How does a small antibody domain get a grip on a surface that mixes charge with bare hydrocarbon? The site in question, on an alkylhydroperoxidase from Desulfovibrionaceae, is built from helices and loops where long arginine side chains lie close to alanines, glycines and other nonpolar residues.

The target sequence is: MFLMRTADPESLAPAFPTSSQADPGNGVSLMRRILSASPNLLERIAGLIGHYAHHRTLSPELIAAVNYTVAASRGNTCCEAYNAGRLSRMGMSDDDLAHLVSDDPASPLSPADAALLSFVRRTVDSPDGVTAEDIARLRGLGLDDADIMDATYLGANMLAATVLCKAFYRDEAGRA

The starting binder, a nanobody (VHH), is: EVQLVESGGGLVQAGGSLRLSCVASGIRLELFIMAWYRQPPGNERDWVATIEVSTTIYADSVKGRFTVSRDNAKNTLYLQMNSLEPEDTATYYCWDYDNIIWGQGTLVTVSS

A model of the two together, with the target as the first chain:
């Protein structure tokens, strides 16, 4: 349940008779519903989401993988489940998802994407540990500084999303 | 279960206009990030426009000529295409970002 009033009072209503029982969340991002308490903020964030949705360099798989793995590491079960679902719909198996969580050679991502994911996860955990050699390695894989910044910001954004989810949403057991 | 059905494609002369529709079933499309893509003959799909809430974002090639809109009562996404050029010839697809669902596409042919 949401601890604040959402801007979409009908978002939980069974508006589509074919899917309300099978998909009680209707596929809607929990973060979008939380942000709807502030329509002006939601509108600004929508522009940011659009930036990633049509990103020229960062693949949809990498974007979902960053969100998934960072959410999982922070116990953000709602964002974890949402992004696991997106990765599965992109064709990833449960084994693939497990390999994303580790720095594992069996990763379903390209070598460049896997390196960037590993860098982002490490950076959100220990940002003061980033070195010039880290950046040089990523550049050597063909990533420019804007790509590295966009990926890193995405990981940091999931930390912020985790704060909002844990502060303003509770499941049946009182957890976010 | 979730379906997106595009319509409104056809043959149009350069400089003309067309409005495409994407009717959704199984979801309330106002709750999701929706996009239009197009695939020119023999080429990869290109992004055209994205809509979330009231925010719309357009590819540079269509900015000022194409407009995305939504009718929540009809559960329909629209693409208004003005000042059409032969380079706009493509199959146009509606896409649900959140659910990773594509429509079947509708062909637009712009003749010189």
């Amino acid at each position: 349940m949401f601890l604040m009033r959402t801007a979409d009072p009908e978002s939980l209503a069974p508006a589509f008779p074919t899917s309300s029982q099978a998909d009680p969340g209707n596929g809607v991002s929990l973060m979008r519903r939380i942000l709807s308490a502030s329509p002006n903020l939601l509108e600004r964030i929508a522009g940011l989401i659009g930036h990633y949705a049509h990103h020229r360099t960062l693949s949809p798989e990498l974007i979902a993988a960053v969100n998934y793995t960072v959410a999982a590491s922070r116990g953000n079960t709602c964002c974890e489940a949402y992004n696991a679902g997106r990765l599965s719909r992109m064709g990833m198996s449960d084994d693939d998802l497990a390999h994303l969580v580790s720095d594992d050679p069996a990763s379903p991502l390209s070598p460049a994407d896997a390196a960037l994911l590993s860098f982002v996860r490490r950076t959100v955990d220990s940002p003061d540990g980033v070195t010039a050699e880290d950046i040089a390695r990523l550049r050597g894989l063909g990533l420019d500084d804007a790509d590295i910044m966009d990926a890193t910001y995405l990981g940091a954004n999931m930390l912020a999303a985790t704060v909002l989810c844990k502060a303003f949403y509770r499941d049946e057991a009182g957890r976010a | 279960e979730v379906q997106l059905v595009e319509s409104g494609g056809g043959l149009v002369q350069a400089g003309g206009s067309l409005r495409l529709s994407c009717v959704a079933s199984g979801i309330r499309l106002e709750l999701f990030i929706m996009a239009w893509y197009r695939q020119p003959p023999g080429n990869e799909r290109d992004w055209v426009a994205t809509i979330e809430v009231s925010t719309t974002i357009y590819a540079d090639s269509v900015k000022g000529r194409f407009t995305v809109s939504r009718d929540n009562a009809k559960n329909t996404l629209y693409l208004q295409m003005n000042s059409l050029e032969p380079e706009d010839t493509a199959t146009y697809y509606c896409w649900d970002y959140d659910n990773i669902i594509w429509g079947q596409g509708t062909l637009v042919t712009v003749s010189s």

Residues are numbered sequentially along each chain, not by an antibody scheme, and CDR1, CDR2 and CDR3 are the nanobody's binding loops. All structures and changes in binding described here are a computer model's predictions, not laboratory observations. Each variant carries script-chosen replacements in the binder and is compared with its parent, the best design so far.

## N99D in CDR3

The binder's Asn99 makes a backbone hydrogen bond to the target's Arg89, so what happens when N99D adds a negative charge there? The variant scores far below the parent and is dropped. The model finds no reliable way to place it on the target, leaving the cause unclear. A nearby arginine evidently does not guarantee a welcome for an acid.

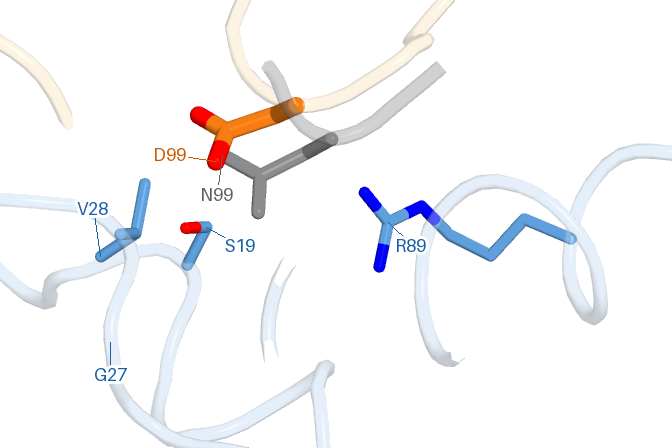
N99D beside target Gly27, Val28 and Arg89, with the old side chain in gray, the new one in orange and target residues in blue. Each close-up shows one of several predicted models, with close polar atoms joined by dashes; some don't hold up in repeat predictions, and the text doesn't count them.

## Y97Q in CDR3

Tyr97 of the binder rests against target Ala53 and Arg86, and its backbone hydrogen bonds to that arginine. What does Y97Q do? Its predicted effect is strongly negative, and the binding arrangement becomes uncertain. A flexible amide is probably a poor substitute for the broad face of an aromatic ring.

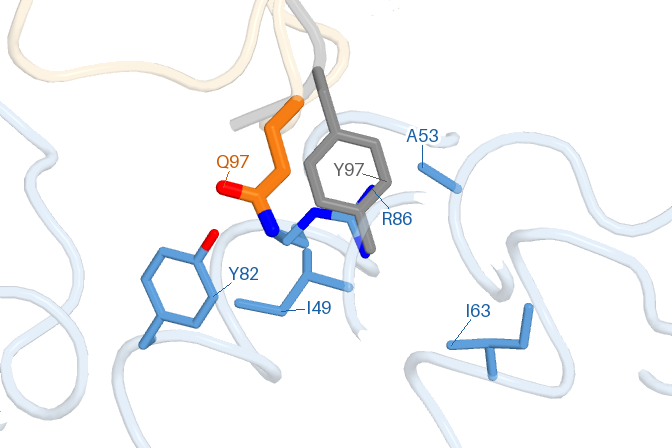
Y97Q, laid onto the parent's pose, with target Ala53, Tyr82 and Arg86.

## I100E in CDR3

How does I100E fare where the binder's isoleucine lies against target Arg89 and Met90? It scores well below the parent, again with no trustworthy complex. Glutamate could in principle pair with arginine, but this position more likely needs hydrocarbon to meet the methionine and the arginine's nonpolar stem.

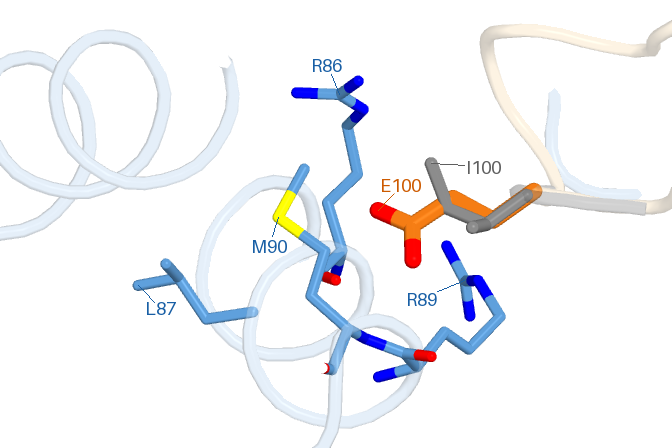
I100E, laid onto the parent's pose, with target Arg86, Arg89 and Met90.

## E52I in CDR2

The binder's Glu52 forms a salt bridge with target Arg32 and touches Ala46. What follows when E52I removes its charge? The predicted effect is large and positive, and this variant becomes the parent.

Ile52 nestles against target Ala46 and Ile49, while binder Leu31 gains contact with target Arg33. The likely explanation is that a nonpolar side chain suits this helix face better than a carboxylate, which is costly to strip of water. Target Arg32 still has a salt bridge in the new parent, with binder Asp98.

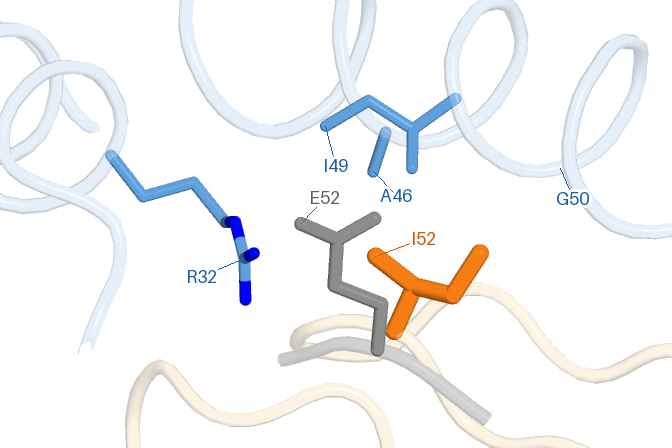
E52I among target Arg32, Ala46, Ile49 and Gly50.

## T50S, Y97L and D98S

In CDR2, Thr50 hydrogen bonds to target His54. In CDR3, Tyr97 meets target Ala53 and Arg86, and Asp98 bonds to target Arg32, Tyr82 and, through its backbone, Arg89. What comes of combining T50S, Y97L and D98S? The variant scores far below the parent and cannot be placed with confidence. Losing both the ring and the charge is a plausible cause, though no single replacement can be blamed.

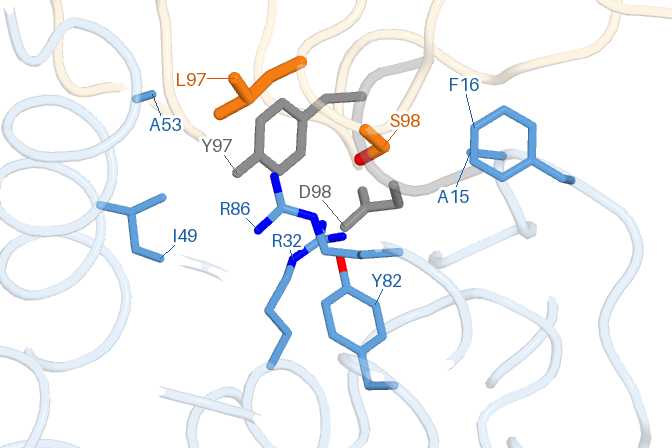
D98S and Y97L with target Arg32, Ala53, Tyr82 and Arg86.

## N99D alongside Ile52

Binder Asn99 still bonds through its backbone to target Arg89, so how does N99D behave now that the parent carries E52I? The predicted effect is neutral, and asparagine stays. Asp99 keeps that bond and adds one to the backbone of target Gly27. The same replacement is very costly in one background and harmless in another, perhaps because Ile52 steadies the whole interface.

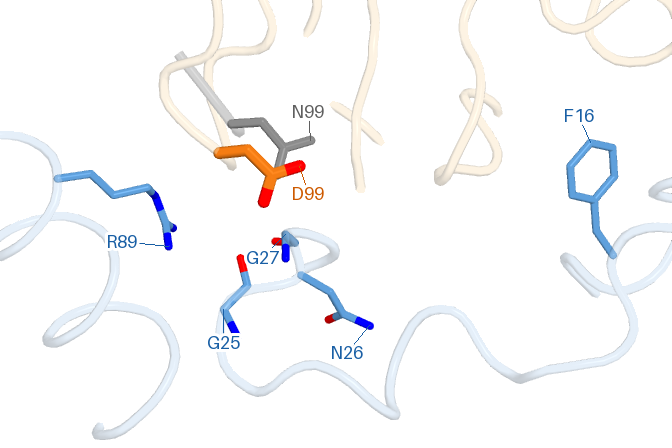
N99D with target Asn26, Gly27 and Arg89.

## F32Y, I33L and T55V

In CDR1, Phe32 lies over target Gly27 and Val28, and Ile33 touches target Arg32 and Ile49. Thr55 in CDR2 only grazes target Glu43, Ala46 and Gly47. What do F32Y, I33L and T55V do together? The variant scores above the parent, and all three are carried forward.

Tyr32 keeps the ring's contacts and adds a hydrogen bond to the backbone of target Asn26. Leu33 touches target Ile49, and Val55 settles onto target Ala46 and Gly47. Nearby, binder Ile52 trades target Ile49 for Arg32, and binder Val53 reaches target Ala46. The new bond and the closer nonpolar fit may both help, but their contributions cannot be separated.

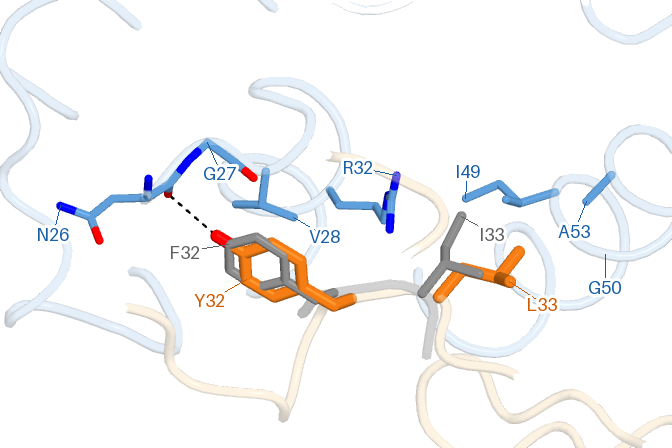
F32Y and I33L with target Asn26, Gly27, Val28 and Ile49.

## L33W, V55Y and N99L

Binder Leu33 touches target Ile49, Val55 covers target Ala46 and Gly47, and Asn99 has its backbone bond to target Arg89. How does the interface respond to L33W, V55Y and N99L, one in each loop? The predicted effect is sharply negative.

Trp33 additionally reaches target Ala53 and Tyr55 reaches target Gly50, but the binder shifts and Leu99 loses the backbone bond. The large rings may push the nanobody out of position, although N99L could also be responsible.

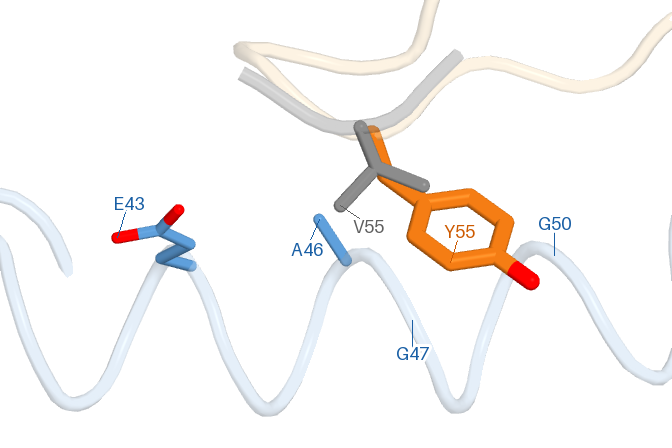
V55Y with target Glu43, Ala46, Gly47 and Gly50.

## I100V in CDR3

Binder Ile100 now leans on target Arg86, Arg89 and Met90. Does shortening it by one carbon with I100V matter? The variant scores about level with the parent, which is retained. Val100 loses the methionine but still meets the arginines. Set beside the earlier I100E, this suggests that nonpolar character matters more here than exact size.

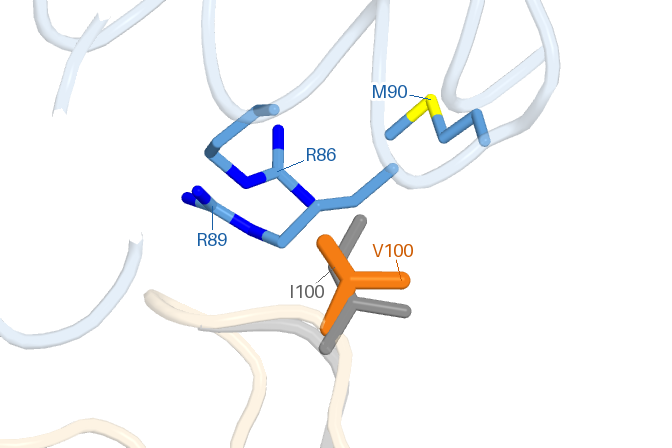
I100V with target Arg86, Arg89 and Met90.

## R28E in CDR1

What does the charge reversal R28E do, given that the binder's Arg28 just brushes target Asp8? The predicted effect is negligible, so the parent stands. Glu28 makes no lasting contact, consistent with a position at the rim where charge counts for little.

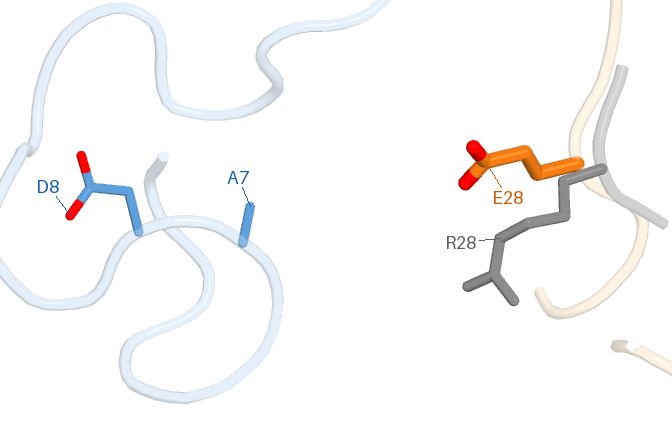
R28E near target Ala7 and Asp8.

## I27W in CDR1

Binder Ile27 makes only glancing contact with target Asn26. Does the much larger side chain of I27W change things? Variant and parent score about the same, and isoleucine is kept. Trp27 finds no stable partner on the target, so its extra surface apparently goes unused.

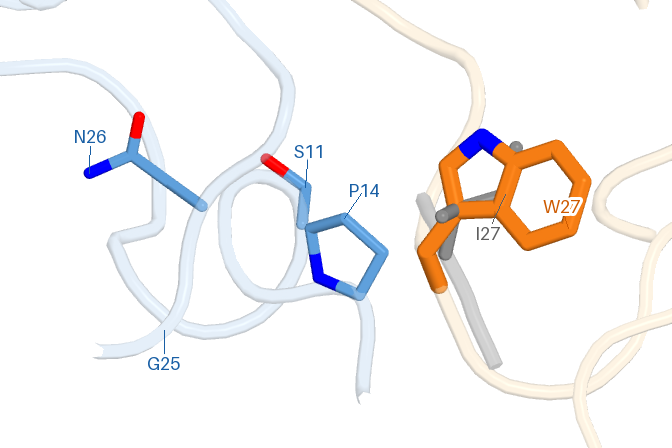
I27W with target Ser11, Pro14, Gly25 and Asn26.

## R28E, Y32H and I100V

Binder Arg28 skims target Asp8, Tyr32 engages the target loop from Asn26 to Val28, and Ile100 meets target Arg86, Arg89 and Met90. Where do R28E, Y32H and I100V leave the design? It scores on a par with the parent, and none of them is adopted.

His32 still covers target Gly27 and Val28, and hydrogen bonds to the backbone of Gly27 instead of Asn26. Glu28 stays free, while Val100 keeps the isoleucine's partners this time. Histidine seems able to do tyrosine's job as a ring with a polar group.

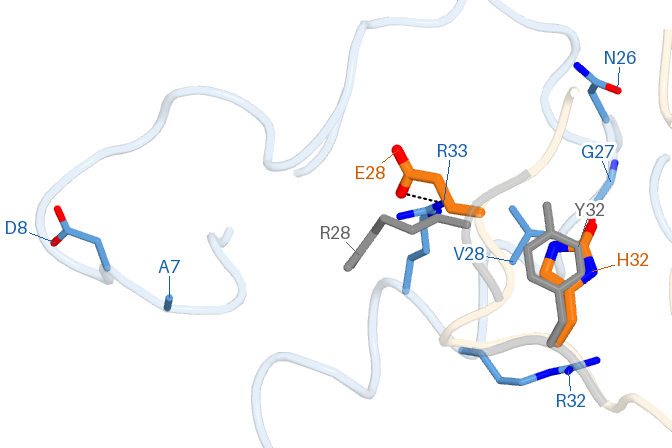
Y32H and R28E with target Asp8, Asn26, Gly27 and Val28.

## L31A, S54T and Y97D

Leu31 in CDR1 touches target Arg33 and bonds through its backbone to target Arg32. Ser54 in CDR2 hydrogen bonds to target Glu43, and Tyr97 in CDR3 lies against target Ala53 and Arg86. What is the result of L31A, S54T and Y97D? The combination scores far below the parent.

The binder moves, with Ala31 now meeting target Leu12, Thr54 losing its partner and Leu33 leaving target Ile49. Asp97 forms a salt bridge with target Arg86 but gives up the ring's packing. That looks like a poor trade, although the other replacements may share the blame.

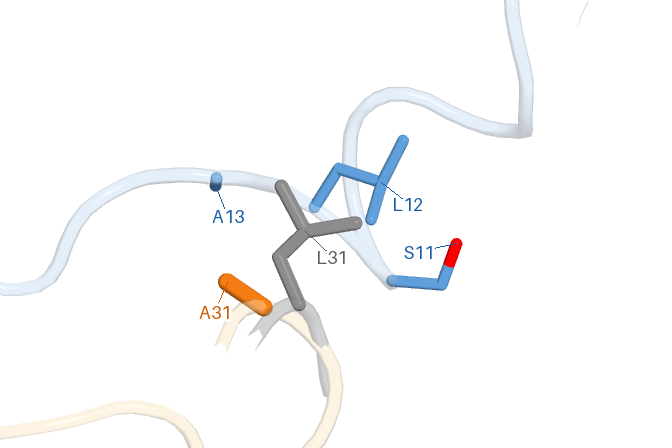
L31A, with the old binder laid onto the new pose, near target Ser11, Leu12 and Ala13.

## I27S in CDR1

What if binder Ile27, which hardly reaches target Asn26, becomes small and polar through I27S? The predicted effect is negative. Ser27 has no persistent target contact, and binder Ile52 regains target Ile49, so the contacts do not explain the loss. Since tryptophan is tolerated, hydrophobic bulk here may support the loop's own shape.

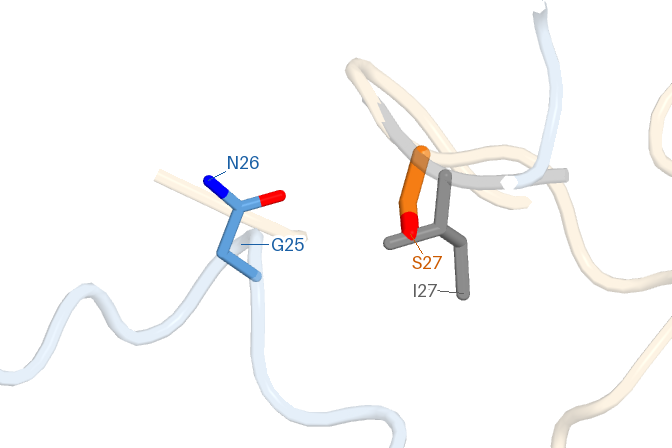
I27S near target Gly25 and Asn26.

## T50Q in CDR2

Binder Thr50 both touches target His54 and hydrogen bonds to it. How does the longer polar side chain of T50Q compare? It scores below the parent. Gln50 stays against the histidine but loses the bond, probably because its amide reaches too far for the geometry that threonine's hydroxyl satisfies.

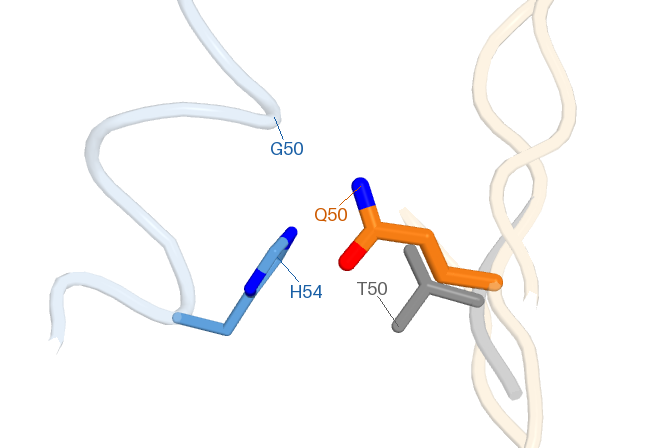
T50Q with target Gly50 and His54.

## S54K, Y97W and D98N

Binder Ser54 bonds to target Glu43, Tyr97 spans target Ala53 and Arg86, and Asp98 pairs with target Arg32 while bonding to Tyr82. What happens with S54K, Y97W and D98N? The predicted effect is large and negative.

Lys54 touches target Glu43 without forming a salt bridge. Trp97 loses target Ala53 and the side-chain bond to Arg86, and Asn98 offers target Arg32 a hydrogen bond in place of a charge pair. Any of these could contribute.

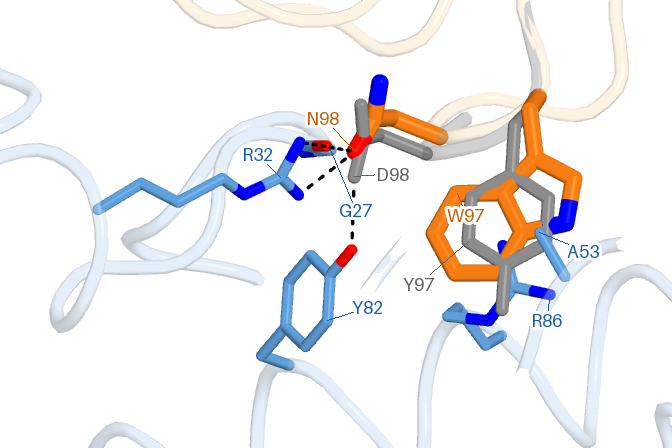
D98N and Y97W with target Arg32, Ala53, Tyr82 and Arg86.

## E30P in CDR1

The binder's Glu30 is only just in contact with target Ala7, so what does E30P do? The variant scores below the parent and is set aside. Pro30 has no steady hold on the target, but so little contact is lost that the cause may lie within the binder, where proline restricts the loop's backbone.

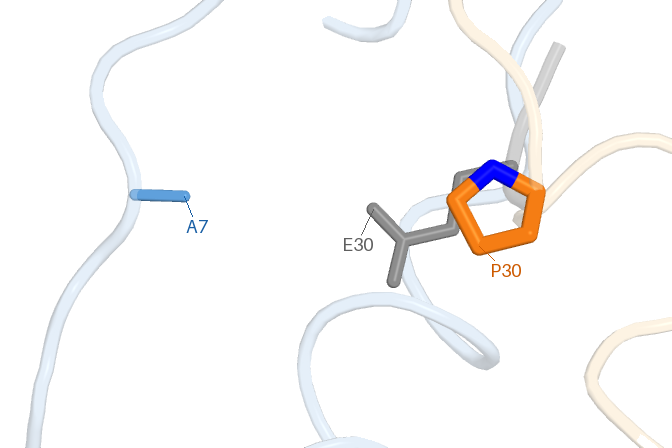
E30P near target Ala7.

## What this target wants

The best design carries F32Y, I33L, E52I and T55V. It scores far above the starting nanobody, and its interface is predicted with confidence.

Its sequence is: EVQLVESGGGLVQAGGSLRLSCVASGIRLELYLMAWYRQPPGNERDWVATIIVSVTIYADSVKGRFTVSRDNAKNTLYLQMNSLEPEDTATYYCWDYDNIIWGQGTLVTVSS

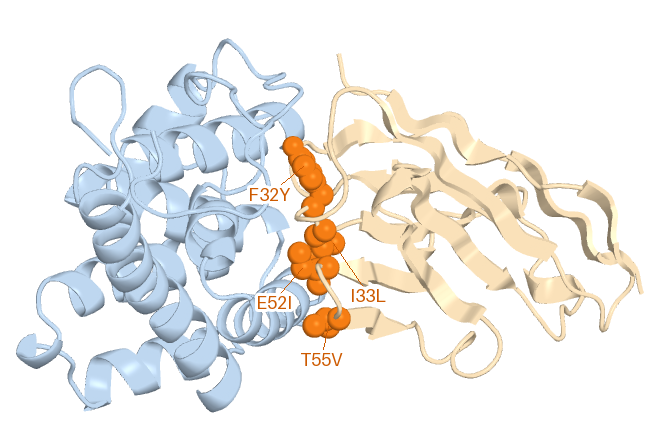
The final complex, with the target in pale blue, the binder in pale orange and the side chains that differ from the start as orange spheres.

The predictions favor compact nonpolar side chains against the target helix that carries Ala46, Gly47 and Ile49. Isoleucine at binder position 52 is the clearest case, with Leu33, Val53 and Val55 around it. On either side, the short hydroxyls of binder Thr50 and Ser54 reach target His54 and Glu43. At binder position 32, a ring that can hydrogen bond, tyrosine or histidine, suits the target loop around Gly27.

In CDR3, the model prefers Tyr97 against target Ala53 and Arg86, and isoleucine or valine at position 100. It also appears to favor Asp98 facing target Arg32 and Tyr82, though that residue is only ever replaced together with others. At the binder's rim, position 28 accepts either charge, while position 27 seems to need hydrophobic bulk.

The predictions argue against adding acids to CDR3 merely because arginines are near, and against glutamine at binder position 50 or proline at 30. More tentatively, they also disfavor large aromatic rings at binder positions 33 and 55.